# Mutational analysis of a nanobody designed against a Clostridium nucleotidyltransferase family protein

The target was a nucleotidyltransferase family protein from Clostridium.

Target sequence: MLKREDIMEILEELNFPKEHYWVLAGASLVMHGVKNETRDIDLGCSKFLFESLIKNGYKPIVLKNSSRVIRVNEGLEIFEEWNVDNVELINNLPVGSLESIRKHKIKLGREKDLRDIELIDSFLQQK

Starting nanobody, numbered sequentially along the chain: EVQLVESGGGVVQPGGSLRLSCVASRIITRIRGTAWYRQTPGNQRDWLATIIGKKLISYADSVKGRFTVSRDNAKNTVYLQMNSLRPEDTALYYCRDIANGYWGQGTLVTVSS

Here is the predicted structure of the unmutated complex.
Amino acid sequence: MLKREDIMEILEELNFPKEHYWVLAGASLVMHGVKNETRDIDLGCSKFLFESLIKNGYKPIVLKNSSRVIRVNEGLEIFEEWNVDNVELINNLPVGSLESIRKHKIKLGREKDLRDIELIDSFLQQK
Amino acid sequence: EVQLVESGGGVVQPGGSLRLSCVASRIITRIRGTAWYRQTPGNQRDWLATIIGKKLISYADSVKGRFTVSRDNAKNTVYLQMNSLRPEDTALYYCRDIANGYWGQGTLVTVSS
């Protein structure tokens, strides 16, 4: 399980250009303080960064909807153009805004996403 | 700029163990995300293991359960512990800095009776 410090350490060691990626899903909730830990890191990235990673030897996987992902390992996936409305800097790292993450989870509508929406809403009420 | 140095290679009998080290060898530079590879003559380098931070660790199927990657931040060093070595593990072993793609010079491991 990865805590905020683990996520920060991993992203800093990858050293991707910060204007070209953003933290998503469970890792974003940890960075925002909504959750304490997560199993893995999902990143969205620009087409530019995605192509750069391919040139540097990363192998893309084409998904059924024609979008692409790079699996760096079991705990780190990078999705080409999984866009969000807003990106915030948290601890100087680019993270999808809670509102953007919430909006995407509503569209997905899975039971785990509904639980995450509840956590987000509870967190926002305390602010 | 990061320059990596591997060490710990040698000759060992089948079933034996070795621990390889990868250290940044120039200016005060923190060791970062690191991958281990190996190469036999005439072949491309094969990926073996990756460690990014302290917790993000992965292994190739061919070495899973026998090799362990770890790091000691105080010593600025990443290790590859190799157990249950087989003759087919004979190769030149390299570490690579993931962020910038730098390679070490390699350290030779020979597994033979």

All structures and binding outcomes described here were predicted by computation rather than measured.

## 1. G53->E

The first mutation, G53->E in the nanobody's CDR2, was predicted to destabilize the complex severely. G53 had formed a backbone hydrogen bond with target E13, whereas the candidate could not be placed reliably on the target. A glutamate here would plausibly be both crowded and repelled by target E9 and E13. The starting design remained the current lead.

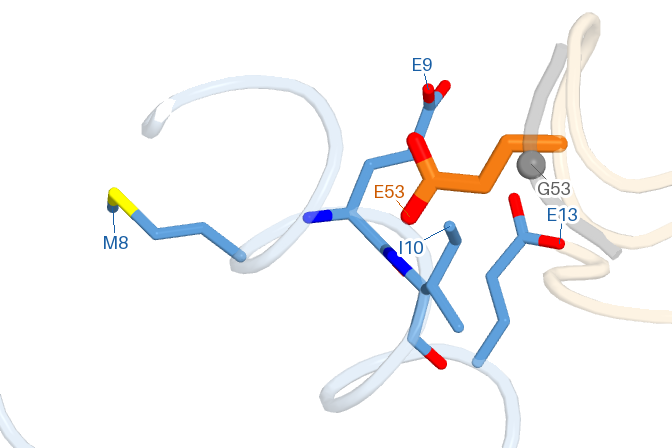
G53->E laid onto the earlier design's pose, with the old residue in gray, the new one in orange and target M8, E9, I10 and E13 in blue. In every panel, a dashed line is a polar contact in that particular model; the text goes by what most predictions agree on, which may be fewer bonds.

## 2. G53->P

With G53->P, the modelled interaction became far weaker, and no credible binding arrangement emerged. Proline restricts the backbone and lacks an amide hydrogen, either of which could have disrupted glycine's hydrogen bond to target E13.

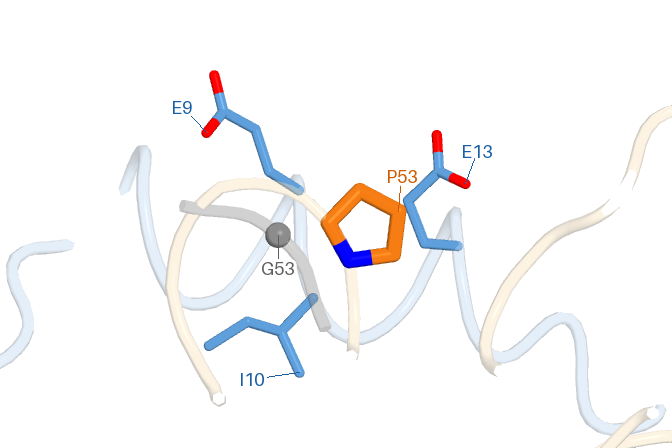
G53->P beside target E9, I10 and E13.

## 3. G33->A

G33->A in CDR1 was computed to be favorable. Alanine kept the backbone hydrogen bond to target E13 and also packed against that residue, suggesting that there was room for a methyl group. In CDR2, I52 gained contact with target N73, while S58 exchanged its packing on N73 for a hydrogen bond and settled against target E74. This candidate became the current lead.

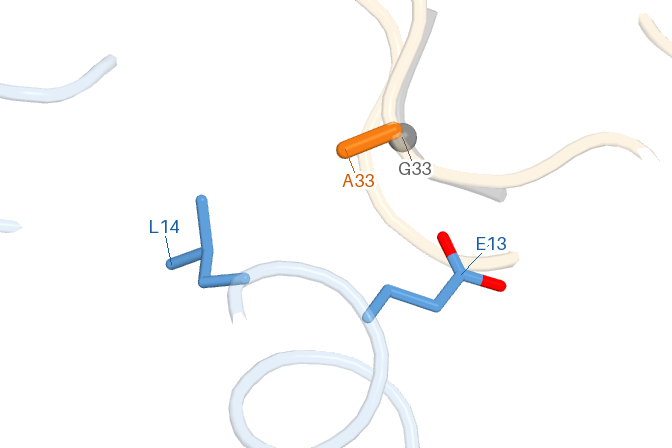
G33->A with target E13 and L14.

## 4. I98->L

The modelled interface deteriorated with I98->L in CDR3. Isoleucine had grazed target L14 and Y58, but leucine brushed only Y58, and binder I52 lost its packing against target N73. These small differences offered no firm explanation, and the mutation was not adopted.

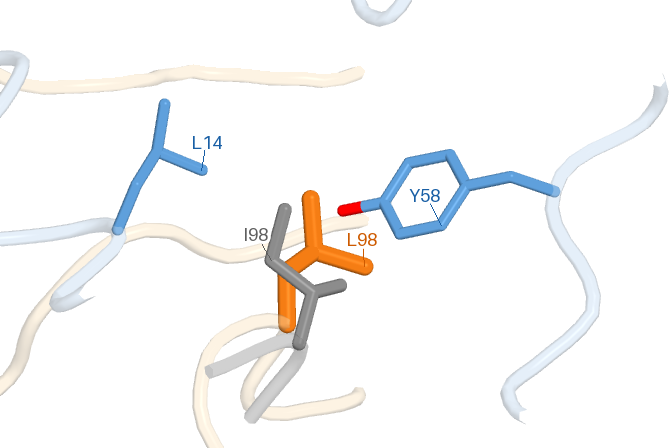
I98->L near target L14 and Y58.

## 5. T50->L

T50->L in CDR2 was predicted to impair binding. Threonine had made marginal contact with target N73, and leucine only skimmed V72 and N73. Meanwhile, binder I52 and S58 lost their packing against target N73 and E74, respectively, and binder K55 lost its hydrogen bond to the backbone of target M1. The larger nonpolar side chain apparently disturbed its neighbours and offered little in return.

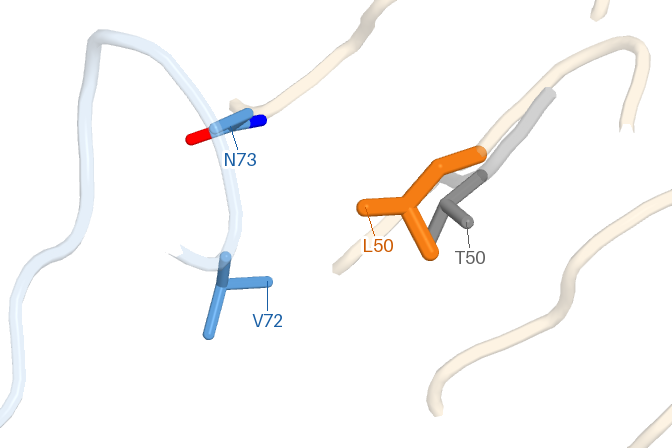
T50->L beside target V72 and N73.

## 6. G53->N

G53->N was computed to be strongly unfavorable. Asparagine retained the backbone hydrogen bond to target E13, bonded to E9 and packed against E9 and I10. However, the hydrogen bonds from binder K54 to target E9 and from binder K55 to target M1 disappeared. Together with the glutamate and proline results, this suggested that the loop depended on glycine's small size or backbone freedom.

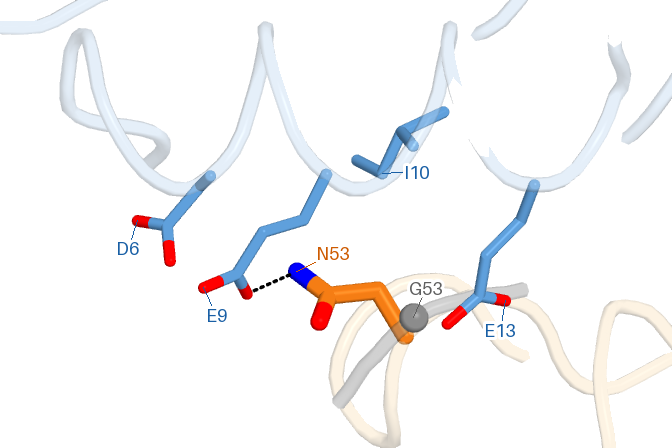
G53->N among target D6, E9, I10 and E13.

## 7. T50->N

The modelled interaction grew stronger with T50->N. Where threonine had scarcely reached target N73, asparagine hydrogen-bonded to it and to the backbone of V72. Binder L56 gained contact with target L2, and binder S58 added packing against target N73 and a hydrogen bond to the E74 backbone. Since the similarly sized leucine had fared poorly, the amide's ability to pair with this target strand probably mattered. The candidate, carrying A33 and N50, became the current lead.

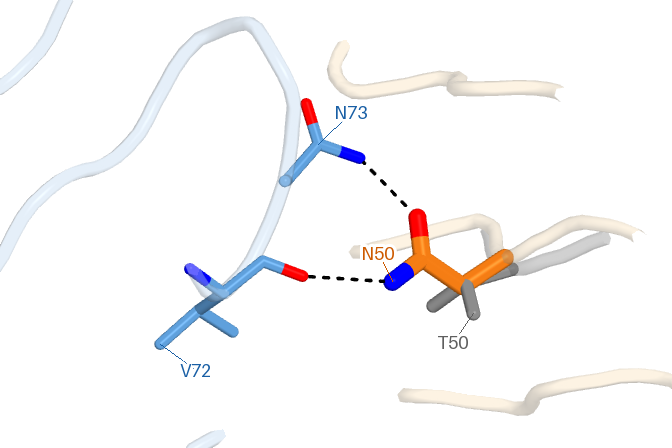
T50->N beside target V72 and N73.

## 8. K55->E

The charge reversal K55->E in CDR2 was predicted to impair binding greatly. Lysine had formed a salt bridge with target D6 and a hydrogen bond to the M1 backbone. Glutamate still lay against target L2 and D6, but made neither bond and brought a negative charge close to D6, making repulsion a likely cause. Binder K54 also lost its backbone hydrogen bond to target E9.

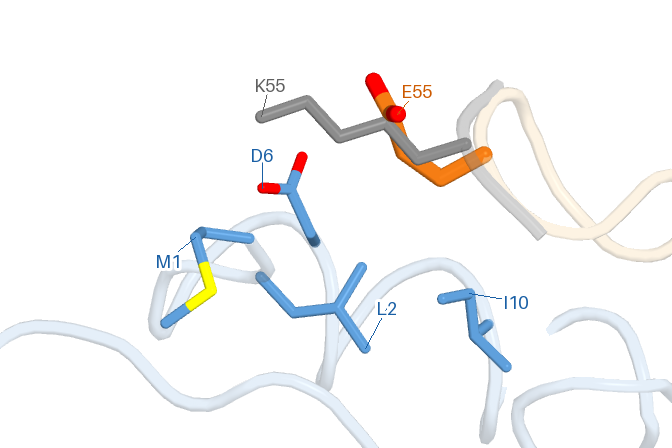
K55->E with target M1, L2, D6 and I10.

## 9. L56->Q

The modelled interface deteriorated sharply after L56->Q in CDR2. Leucine had nestled among target L2, I10, N73, G75 and L76, and the candidate had no dependable bound position. This largely nonpolar patch was probably a poor environment for an amide.

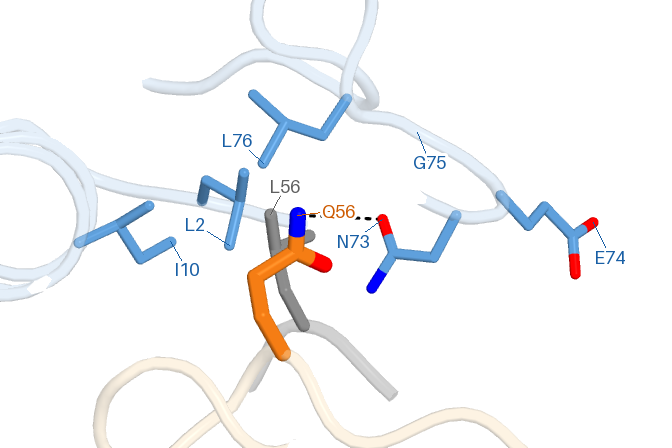
L56->Q among target L2, I10, N73, E74, G75 and L76.

## 10. I52->F, I57->T and S58->Q

Together, the CDR2 mutations I52->F, I57->T and S58->Q were predicted to destabilize the complex substantially. F52 contacted target I10 and E13 instead of I10 and L14, and T57 lost isoleucine's faint contact with target N73. Q58 merely brushed N73, without serine's hydrogen bond to the target E74 backbone. The nanobody shifted, gaining contacts with target N15 and Y58 but losing the hydrogen bonds of its own N50. No single mutation could be blamed, and none was kept.

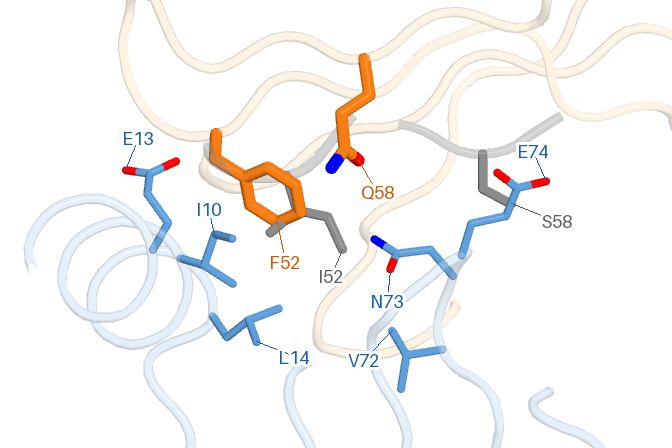
I52->F and S58->Q with target I10, E13, L14, V72, N73 and E74.

## 11. I52->H

I52->H made the modelled interaction much weaker. Histidine kept contact with target I10 but left L14 and hydrogen-bonded to target N73. Binder N50 lost its bonds to target V72 and N73, as did binder K55 to target M1, and new interactions with target E9 did not compensate. The polar ring may have competed with N50 while covering the nonpolar helix face less well.

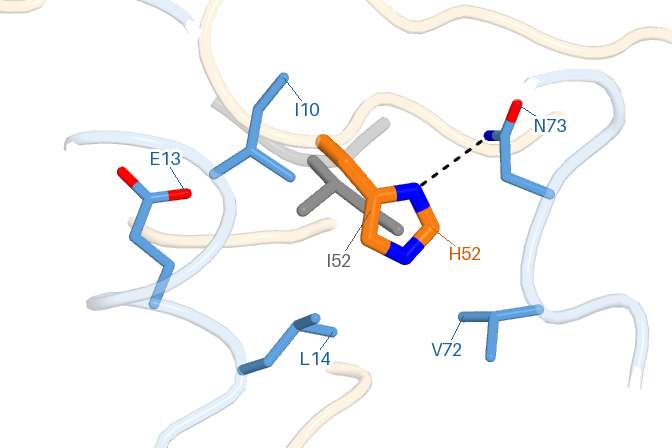
I52->H with target I10, E13, L14, V72 and N73.

## 12. N100->Y

N100->Y in CDR3 left predicted binding essentially unchanged. Asparagine had no persistent target contact, whereas tyrosine hydrogen-bonded to target N15. This apparently peripheral bond brought no net benefit, and N100 was retained.

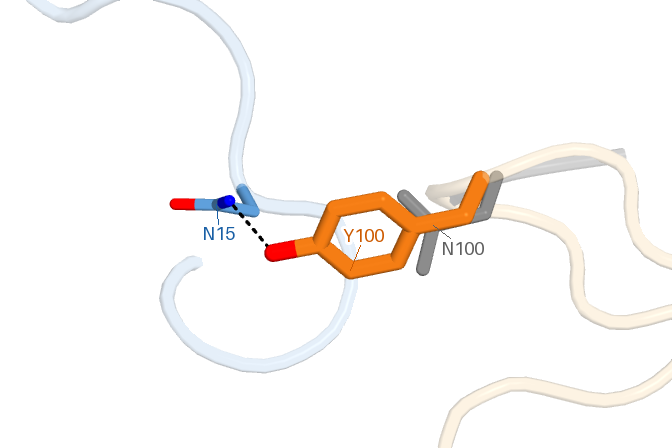
N100->Y near target N15.

## 13. S58->Y

S58->Y was computed to be highly unfavorable. Tyrosine extended serine's packing on target N73 and E74 to G75, but gave up the hydrogen bond to the E74 backbone. Despite new contacts elsewhere, binder N50 and L56 lost their interactions with target N73, and binder K54 lost a salt bridge with target E9. The ring was probably too bulky for this closely fitted region.

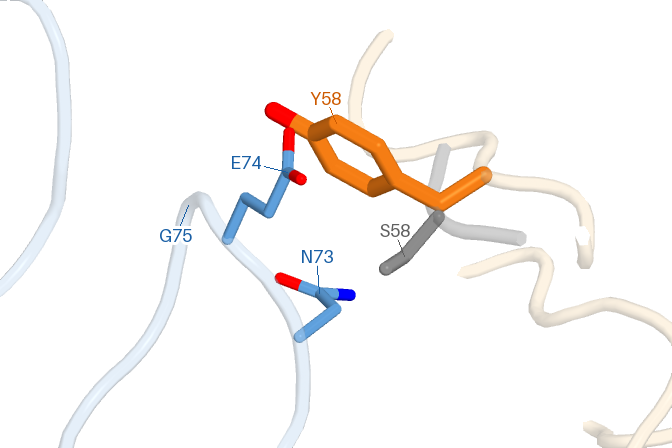
S58->Y against target N73, E74 and G75.

## 14. I98->L

Introduced this time alongside N50, I98->L was predicted to improve binding. Both side chains only grazed target L14 and Y58, so the contacts did not explain the gain. The contrast with candidate 4, which carried T50, suggested that a conservative mutation's effect can depend on the surrounding sequence. L98 was carried into the current lead.

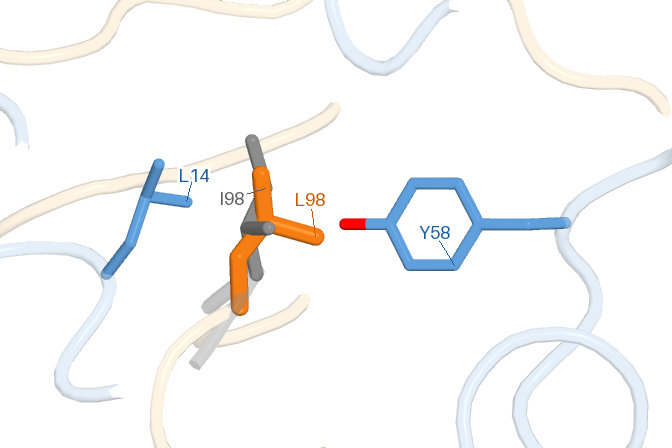
I98->L with target L14 and Y58.

## 15. L56->D

L56->D was predicted to destabilize the complex drastically. Leucine's packing against target L2, I10, N73, G75 and L76 gave way to a complex that could not be modelled with confidence. As with glutamine, the likely cause was the cost of burying a polar group, here a charged one, against nonpolar residues.

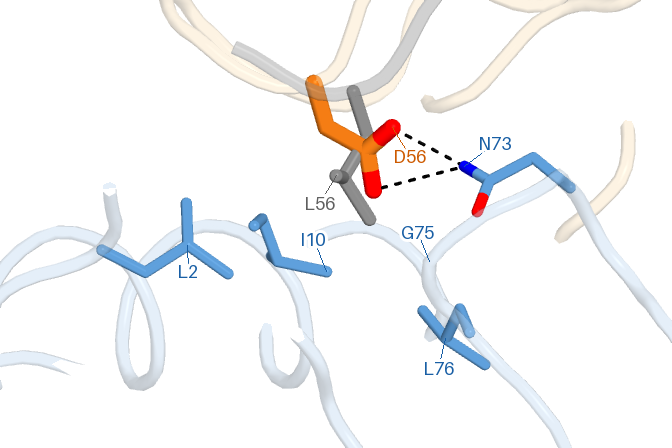
L56->D among target L2, I10, N73, G75 and L76.

## 16. T29->G, R32->Y and A33->G

The modelled interface improved when T29->G, R32->Y and A33->G were combined in CDR1. Position 29 had no steady target contact before or after, and Y32 rested against target E13 as arginine had. The restored G33 gave up alanine's packing on target E13 and L14 but added a backbone-to-backbone hydrogen bond with E13. Binder R30 gained salt bridges with target E12 and E13, and binder L98 now packed against target L14. A more flexible loop may have allowed these contacts, although no individual mutation could be credited. All three were kept.

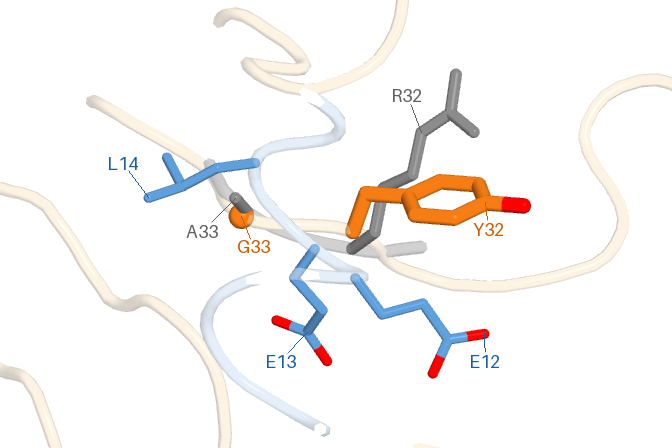
A33->G and R32->Y beside target E12, E13 and L14.

## The resulting design and the target's preferences

Candidate 16 was the best design overall, with a confidently modelled interface and far stronger predicted binding than the starting nanobody. Its net mutations were T29->G, R32->Y, T50->N and I98->L.

Final sequence: EVQLVESGGGVVQPGGSLRLSCVASRIIGRIYGTAWYRQTPGNQRDWLANIIGKKLISYADSVKGRFTVSRDNAKNTVYLQMNSLRPEDTALYYCRDLANGYWGQGTLVTVSS

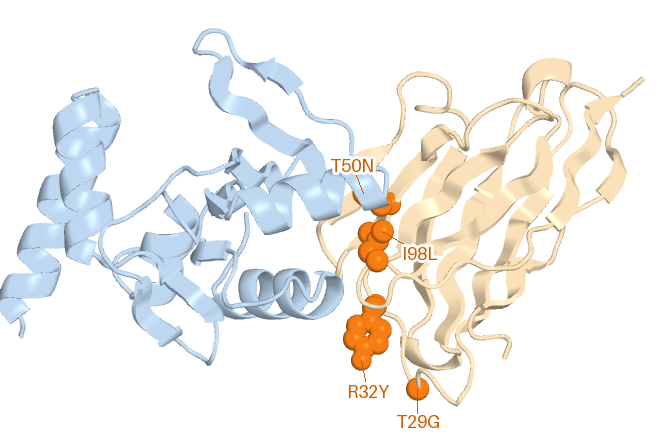
The whole final complex, with the target in pale blue, the nanobody in pale orange and side chains that differ from the start as orange spheres.

The predictions favored a nonpolar core bordered by complementary charges. Binder I52 covered target I10 and L14, L98 adjoined L14, and L56 occupied the patch around target L2, I10 and L76. Basic binder residues met the target's acidic ones: K55 paired with D6, K54 with E9, R30 with E12 and E13, R71 with E13, and K64 with E74. Of these pairings, only that of K55 was tested by mutation.

Where the chains approached closely, the predictions favored compact binder residues: glycine at 53 and glycine or alanine at 33 against the helix bearing target E13, and asparagine at 50 and serine at 58 to hydrogen-bond with target V72 to E74. They argued against replacing G53, placing polar groups at 52 or 56, an acid at 55, leucine at 50 or a large ring at 58. New contacts were generally not expected to help when they displaced the hydrogen bonds already made by CDR2.